User: Here is a TTHB210-like domain-containing protein from Cytophagales, with a nanobody designed against it.

Target: MKNLWLCVSLALLLGACAKDDANQPSTQTAPAVAIGNGKANTWVNLDGQGNPTAMGFTLSKGALDQLPATLPGTDFMLALPDAATQKTPFRHVMINWNPLGHEPAGIYDVPHFDFHFYMMPMAEVMQIPPYAVNPTGFDKVPAAAYLPTGYVKNPGGVPAMGAHWTDVSSPELHGQPFTETFIYGSYNSHVTFWEPMVALSYLRTNPTLEQDIKQPAQYETPGYYPTHFSILAKADGSYDVSLSNFVKR

Starting nanobody: QVQLQESGGGLVQAGGSLRLTCALSERISSFNAMGWFRQPPGKEREFVASLLWRFGVKHYTDSVKGRFTISRDNAENTLYLQMNSLKTEDTAVYYCAASRSFRGWSEDDYGYWGQGTQVTVSS

Backbone model:
């Protein structure tokens, strides 16, 4: 609600009868979703001007325990706080638990998570059909400037998701064990998601992972975009999965 | 442990209607996608319809659009397939399926299956 007149606009146009101190850093959180024996919830950190500095989600203690073994896997949909959806391109987060992993065999066929940060409303994502029904939607690629150098499109695509772009330099594609990788996604010529993928076995080492997100030359939609990705295992048994170092583009 | 049980099949004349019911042993709201599949005589099992829980998103195979309706009842813990204007080509064993994923298109998207119920449409 952008309209503050609902307080009958007593003094100022912005409608709230009294104002909080707008120049303090803050955090907004979204409701938690049950996962394993724990929960997950998204959050966004804001500076004193209300601009995002970090966003992501926390996996609570127990969230990695008793994950369902059911194939093909379990999806957990997480809402984002309003400030994140208003200032960034992101609309929601999907955690995909893959108990036996997925293709290609020998690379990603181990238990792992996909962390989809979608730049597209969930209702629209859910209508994405199989590749055979609409090949054009998957085969229309974004302009090269909107994808990082060294990302290559996988053939085909995945319904209710999109086409996947892999970093050709990622170690698991060159004989190293899979621990984590960072995927870009597209549909109908637009970049529609970012997808860190993280092996369960790697998370259980209680990592401190810090890395830059490979950036495209340009972003199609103006907004705040994160440039850093991290996974922090915390002393209380929880994990923070974070996108940070936002720049206005 | 999760069990799905179809009922409501039978013999019906072309142009008639049937409603299939799928009872679940677990709360239906614990699944992200529910679906109906069918296996015509001598053919492989094929997709019929799906319902993705959260946004009411429904998918149908082209040959049943406008004639079949997928729905659910959370209180009764039940999935339905209303089949109207039935054709002899609709003759098949019908299966209900459930998934904890949001992909609701192919057999590979579903991890839980019923035993099936026979639908026979006579001319």
């Amino acid at each position: 609600m952008k309209n503050l007149w609902l307080c009958v606009s007593l003094a100022l146009l912005l409608g709230a009868c009294a104002k909080d101190d707008a120049n303090q850093p803050s955090t907004q959180t979204a409701p938690a979703v049950a996962i394993g024996n724990g929960k997950a919830n998204t959050w966004v950190n804001l500076d004193g001007q209300g601009n995002p500095t970090a966003m992501g989600f926390t996996l609570s203690k127990g969230a990695l325990d008793q994950l369902p073994a059911t194939l093909p896997g379990t999806d957990f949909m997480l809402a984002l706080p309003d400030a994140a959806t208003q200032k960034t391109p992101f609309r929601h987060v999907m955690i995909n638990w893959n108990p036996l992993g997925h293709e290609p065999a020998g690379i990603y066929d181990v238990p792992h998570f996909d962390f989809h940060f979608y730049m597209m409303p969930m209702a629209e994502v859910m209508q994405i059909p199989p590749y055979a029904v609409n090949p054009t939607g998957f085969d229309k690629v974004p302009a090269a400037a909107y994808l990082p150098t060294g990302y290559v499109k996988n053939p085909g695509g995945v319904p209710a998701m999109g086409a996947h772009w892999t970093d050709v330099s990622s170690p698991e594609l060159h004989g190293q064990p899979f621990t984590e990788t960072f995927i870009y996604g597209s549909y109908n010529s637009h970049v529609t998601f970012w997808e860190p993928m993280v092996a369960l076995s790697y998370l259980r080492t209680n990592p401190t992972l810090e890395q830059d997100i490979k950036q495209p030359a340009q972003y199609e939609t103006p907004g705040y975009y994160p440039t850093h990705f991290s996974i922090l295992a915390k002393a209380d048994g929880s994990y923070d999965v974070s996108l940070s170092n936002f720049v206005k583009r | 442990q999760v069990q799905l049980q179809e009922s409501g099949g039978g013999l019906v004349q072309a142009g008639g209607s049937l409603r299939l019911t799928c009872a679940l042993s677990e709360r239906i709201s614990s699944f992200n996608a529910m679906g109906w599949f069918r296996q015509p005589p001598g053919k492989e099992r094929e997709f019929v319809a799906s319902l993705l829980w959260r946004f009411g998103v429904k998918h149908y195979t082209d040959s049943v659009k406008g004639r079949f309706t997928i729905s659910r009842d959370n209180a009764e813990n039940t999935l339905y397939l209303q089949m109207n204007s039935l054709k002899t080509e609709d003759t098949a064993v019908y299966y209900c399926a459930a998934s904890r994923s949001f992909r609701g298109w192919s057999e590979d998207d579903y991890g839980y299956w019923g035993q099936g119920t026979q639908v026979t449409v006579s001319s």

How does it sit?

Reply: Everything said here about structures and binding is computed, not measured. Numbering is sequential along each chain, not an antibody scheme.

The binder's Arg100 and Phe102 in CDR3, and Asn32 in CDR1, hydrogen-bond to a target strand at Asp75. Phe102 also meets the target's Met77, Met94 and Met126, while CDR2 covers the helix bearing Met126. The binder's Trp105 lies against target prolines, and its Tyr112 hydrogen-bonds to the target's Thr70.

User: What does serine 101 to threonine do? This CDR3 serine only grazes the target's Pro72, Gly73 and Asp75.

Reply: Predicted binding is greatly improved, making this the best design so far. Thr101 packs against Gly73 and Asp75, and the binder's Arg100 reaches target Thr70. The added methyl probably fills a gap and steadies the loop.

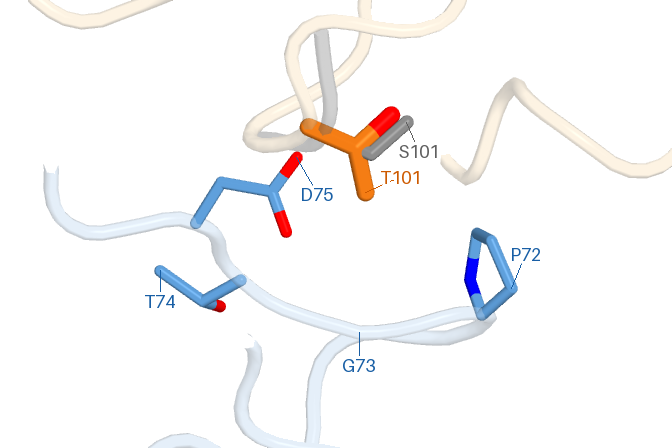
Serine 101 to threonine near target Pro72 to Asp75, with the old side chain gray, the new orange and the target blue. Only one of the repeated predictions is pictured each time, with dashes for its possible hydrogen bonds; the description keeps to bonds found in a majority of the models.

User: Next come lysine 58 to threonine, arginine 100 to leucine and serine 106 to glutamate. Only Arg100 has steady contacts, with target Thr70, Thr74 and Asp75.

Reply: Predicted affinity increases, and all three swaps carry forward. Leu100 keeps arginine's contacts, suggesting that charge is unnecessary there. Thr58 stays clear, Glu106 meets target Pro130, and the binder's Trp105 hydrogen-bonds to target Ile128's backbone. No single swap can be credited.

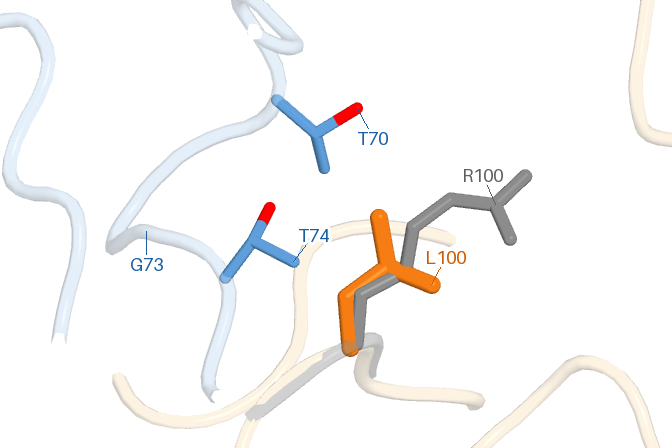
Arginine 100 to leucine beside target Thr70 and Thr74.

User: And leucine 52 to phenylalanine, threonine 101 to valine and tyrosine 112 to lysine? The originals touch target Met126, the Pro72–Asp75 stretch and Thr70, respectively.

Reply: Predicted binding is reduced, so the swaps are dropped. Phe52 and Val101 retain their partners, but Lys112 hardly reaches Thr70, and a salt bridge between the binder's Arg103 and Asp75 disappears. Either loss could matter.

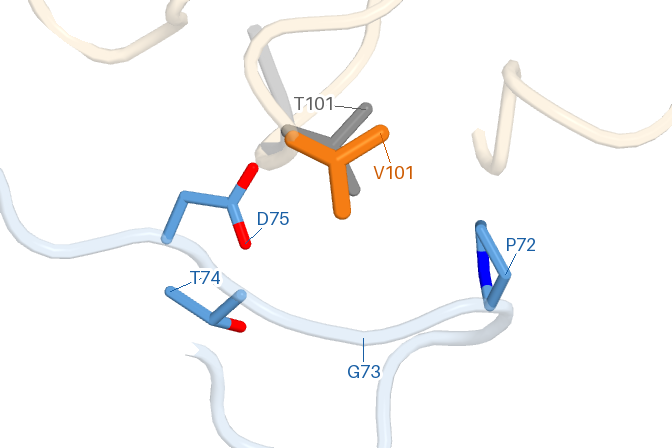
Threonine 101 to valine alongside target Pro72 to Asp75.

User: What about leucine 52 to isoleucine, phenylalanine 55 to leucine and aspartate 108 to lysine? Leu52 touches target Met126, Phe55 touches Met77, Met122 and Met126, and Asp108 skims Pro72.

Reply: Predicted affinity increases, and this mutant becomes the best design so far. Ile52 and Leu55 both cover Met126, although Leu55 gives up Met77, and Lys108 still only skims Pro72. Aliphatic side chains may fit the methionine-rich helix well, but the contacts don't explain the gain.

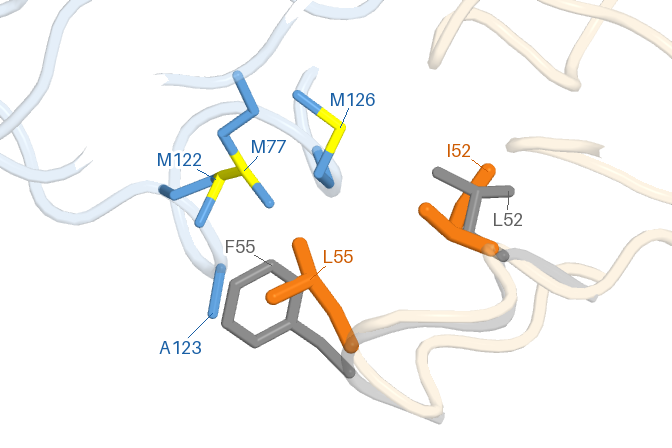
Phenylalanine 55 to leucine and leucine 52 to isoleucine near target Met77, Met122 and Met126.

User: Now leucine 100 to phenylalanine, tyrosine 110 to glutamate and tyrosine 112 to glutamate? Leu100 and Tyr112 share target Thr70, while Tyr110 brushes Leu71 and Pro72.

Reply: Predicted binding is sharply reduced, and none is kept. The nanobody docks differently, with Phe100 grazing target Glu103 and neither new glutamate making steady contact. Replacing two rings with charges may remove support along this largely nonpolar loop.

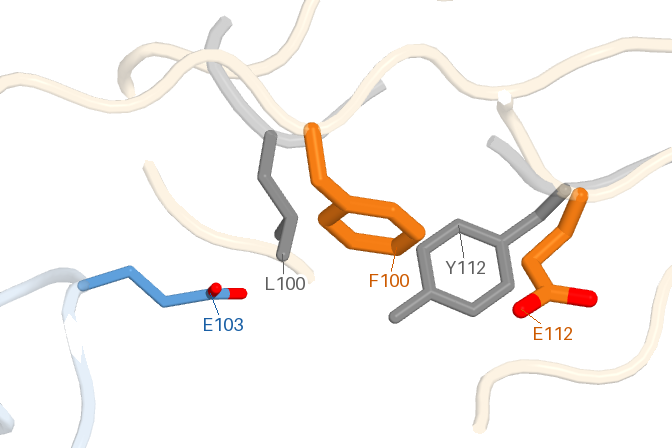
Leucine 100 to phenylalanine and tyrosine 112 to glutamate in overlaid models, with target Glu103.

User: How about arginine 54 to phenylalanine, valine 57 to tryptophan and threonine 101 to tyrosine? Arg54 grazes target Met77, Val57 touches Met126, and Thr101 touches Pro72, Gly73 and Asp75.

Reply: Predicted affinity decreases steeply, so this mutant is set aside. No reliable binding arrangement emerges. Three added aromatic side chains may crowd the interface, though none is tested alone.

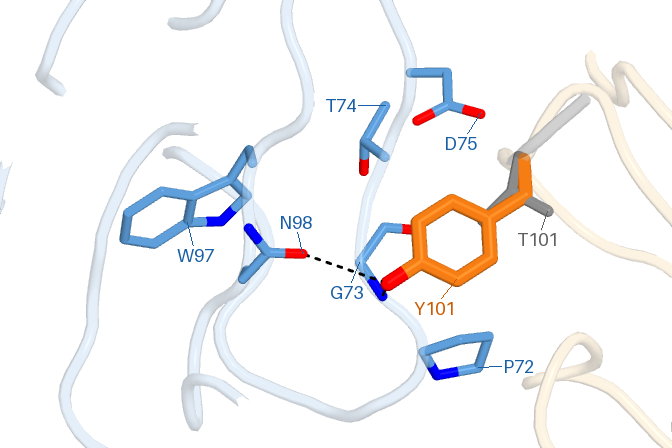
Threonine 101 to tyrosine near target Pro72 to Asp75, Trp97 and Asn98.

User: What happens with just tyrosine 112 to glutamine? The tyrosine packs against target Thr70 and hydrogen-bonds to it.

Reply: Predicted binding is reduced, and tyrosine stays. Gln112 scarcely touches Thr70, and the binder's Thr101 loses target Pro72. Tyrosine probably supplies reach and a rigid packing surface that glutamine, like lysine and glutamate, lacks.

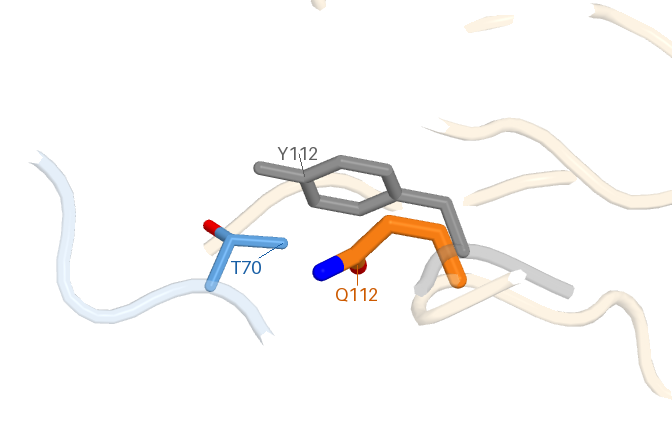
Tyrosine 112 to glutamine beside target Thr70.

User: And threonine 101 to lysine, replacing the side chain against target Pro72, Gly73 and Asp75?

Reply: Predicted binding is essentially unchanged, so threonine remains. Lys101 forms a salt bridge with Asp75, while the binder's Arg103 loses its own and shifts from target Met161 to Pro159. One bridge apparently substitutes for the other.

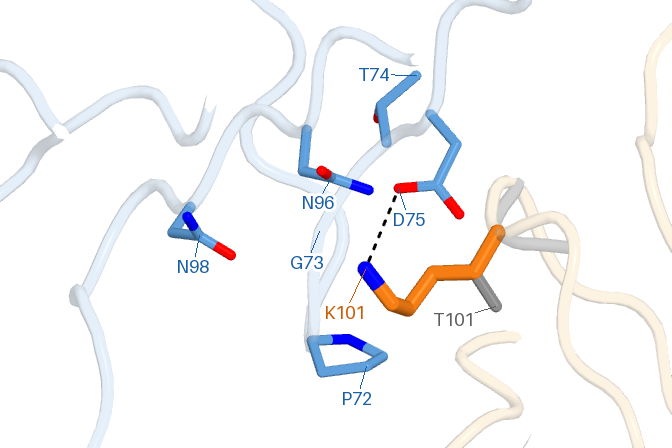
Threonine 101 to lysine near target Pro72, Asp75 and Asn96.

User: What of phenylalanine 102 to lysine? The ring lies against target Asp75, Met77, Met94 and Met126.

Reply: Predicted affinity decreases dramatically, and the swap is discarded. The mutant has no dependable placement on the target. That methionine cluster probably needs a broad nonpolar ring and accommodates charge poorly.

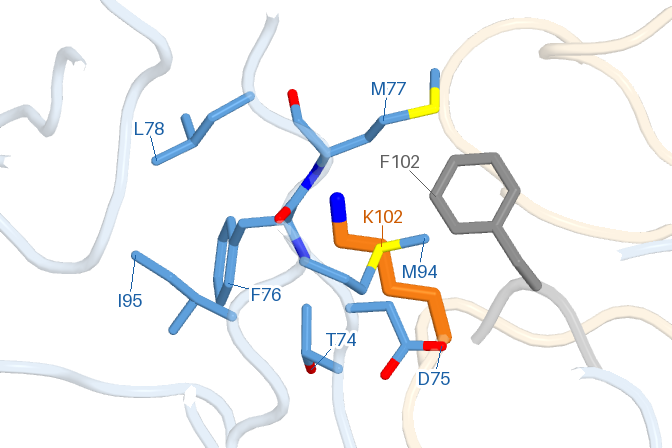
Phenylalanine 102 to lysine in overlaid models, near target Asp75, Met77 and Met94.

User: Consider asparagine 32 to aspartate, valine 57 to isoleucine and leucine 100 to phenylalanine. Asn32 hydrogen-bonds to target Asp75's backbone, Val57 touches Met126, and Leu100 touches Thr70, Thr74 and Asp75.

Reply: Predicted binding is much reduced, leaving the best design so far in place. Ile57 adds target Ala123, but Asp32 loses the hydrogen bond, and both Phe100 and the binder's Tyr112 lose Thr70. Aspartate may be repelled by Asp75, and the ring may disturb packing around Thr70.

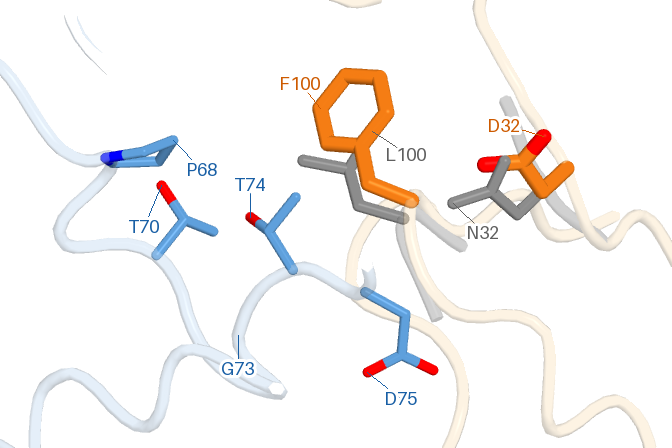
Leucine 100 to phenylalanine and asparagine 32 to aspartate near target Thr70, Thr74 and Asp75.

User: What about threonine 101 to aspartate, aspartate 109 to isoleucine and tyrosine 110 to threonine? Thr101 rests on target Pro72, Gly73 and Asp75, and the others brush Pro72.

Reply: Predicted affinity decreases heavily, so these are not adopted. The nanobody shifts, leaving Asp101 grazing target His102 and Glu103, and Ile109 and Thr110 without steady partners. Repulsion from Asp75 is plausible, but the other swaps may contribute.

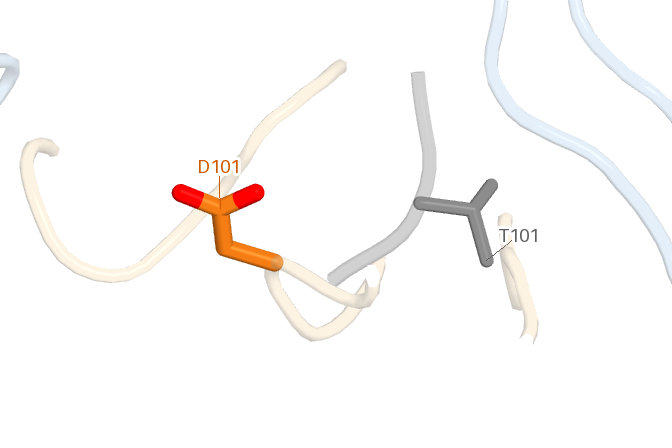
Threonine 101 to aspartate in overlaid models, with no target residue close enough to draw.

User: And arginine 54 to isoleucine alone? Arg54 only brushes target Met77.

Reply: Predicted binding is about unchanged, and arginine is retained. Ile54 brushes Met77 just as lightly, suggesting this position contributes little directly.

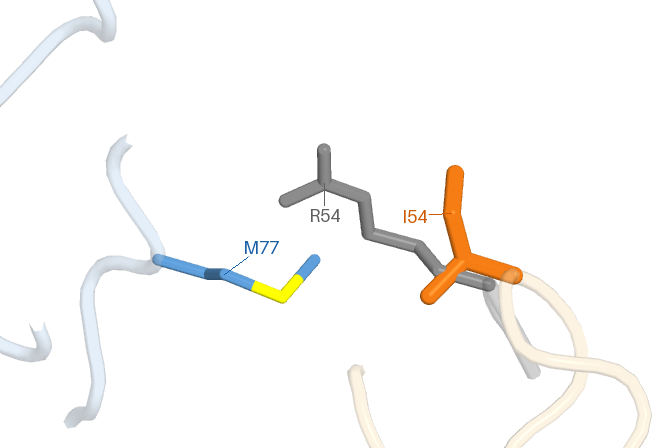
Arginine 54 to isoleucine beside target Met77.

User: How do phenylalanine 102 to isoleucine, arginine 103 to serine and glycine 111 to tryptophan fare? Phe102 meets the target's methionines, Arg103 touches Asp75, Ala160 and Met161, and Gly111 skims Thr70 and Leu71.

Reply: Predicted binding is severely reduced, and the mutant is dropped. No trustworthy complex emerges. Losing both the ring and the salt bridge could explain this, as could tryptophan's bulk.

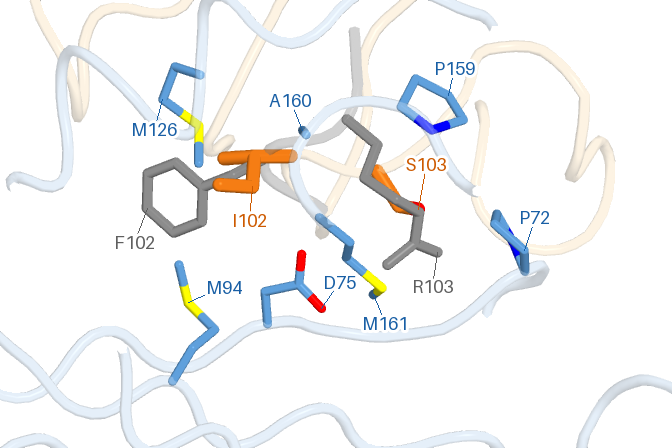
Phenylalanine 102 to isoleucine and arginine 103 to serine in overlaid models, near target Asp75, Met94, Met126 and Met161.

User: What about arginine 54 to glycine, arginine 103 to lysine and glycine 111 to asparagine? Arg103 forms the salt bridge with target Asp75, while the others lightly touch Met77 and the Thr70 loop.

Reply: Predicted affinity decreases greatly, and none carries forward. Gly54 has no steady contact, Asn111 meets target Pro72, and Lys103 loses the bridge, only skimming target Val158 to Met161. The binder's Leu100 and Thr101 also lose contacts. Charge alone may not replace arginine's reach and flat tip, though the swaps aren't separated.

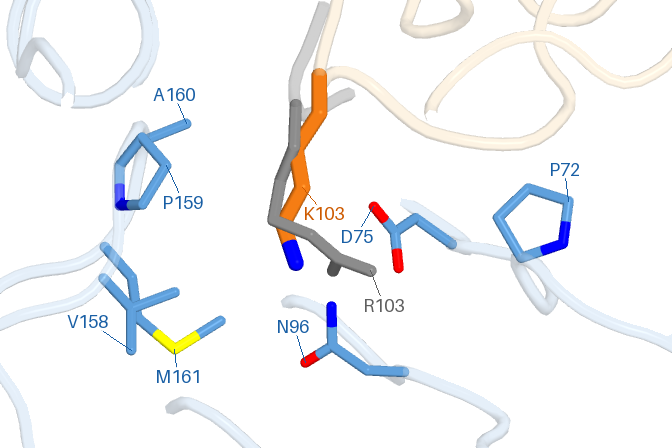
Arginine 103 to lysine near target Asp75 and Val158 to Met161.

User: Which design is best overall?

Reply: The one with Ile52, Leu55, Thr58, Leu100, Thr101, Glu106 and Lys108. Its predicted binding is greatly improved over the start, with a confidently modelled interface.

Final nanobody: QVQLQESGGGLVQAGGSLRLTCALSERISSFNAMGWFRQPPGKEREFVASLIWRLGVTHYTDSVKGRFTISRDNAENTLYLQMNSLKTEDTAVYYCAASLTFRGWEEKDYGYWGQGTQVTVSS

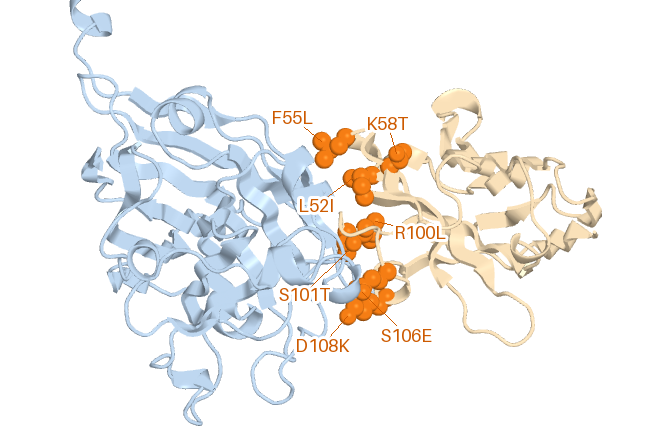
The final complex, with the target pale blue, the binder pale orange and changed side chains as orange spheres.

User: What does this target want from a binder?

Reply: The predictions favor Phe102 in the target's methionine cluster, Thr101 against its Pro72–Asp75 stretch, and Tyr112 on its Thr70. Single swaps support these three, although lysine is tolerated at 101.

With less direct evidence, they favor Asn32, Leu100 and Arg103 engaging target Asp75, and aliphatic side chains at binder positions 52, 55 and 57 over target Met126. The binder's Trp105 and His59 add backbone hydrogen bonds but are never varied.

The predictions argue against charge at 102 and flexible polar side chains at 112. Judging from combined swaps only, also avoid acids at 32 or 101, rings at 100 or 101, and replacing Arg103.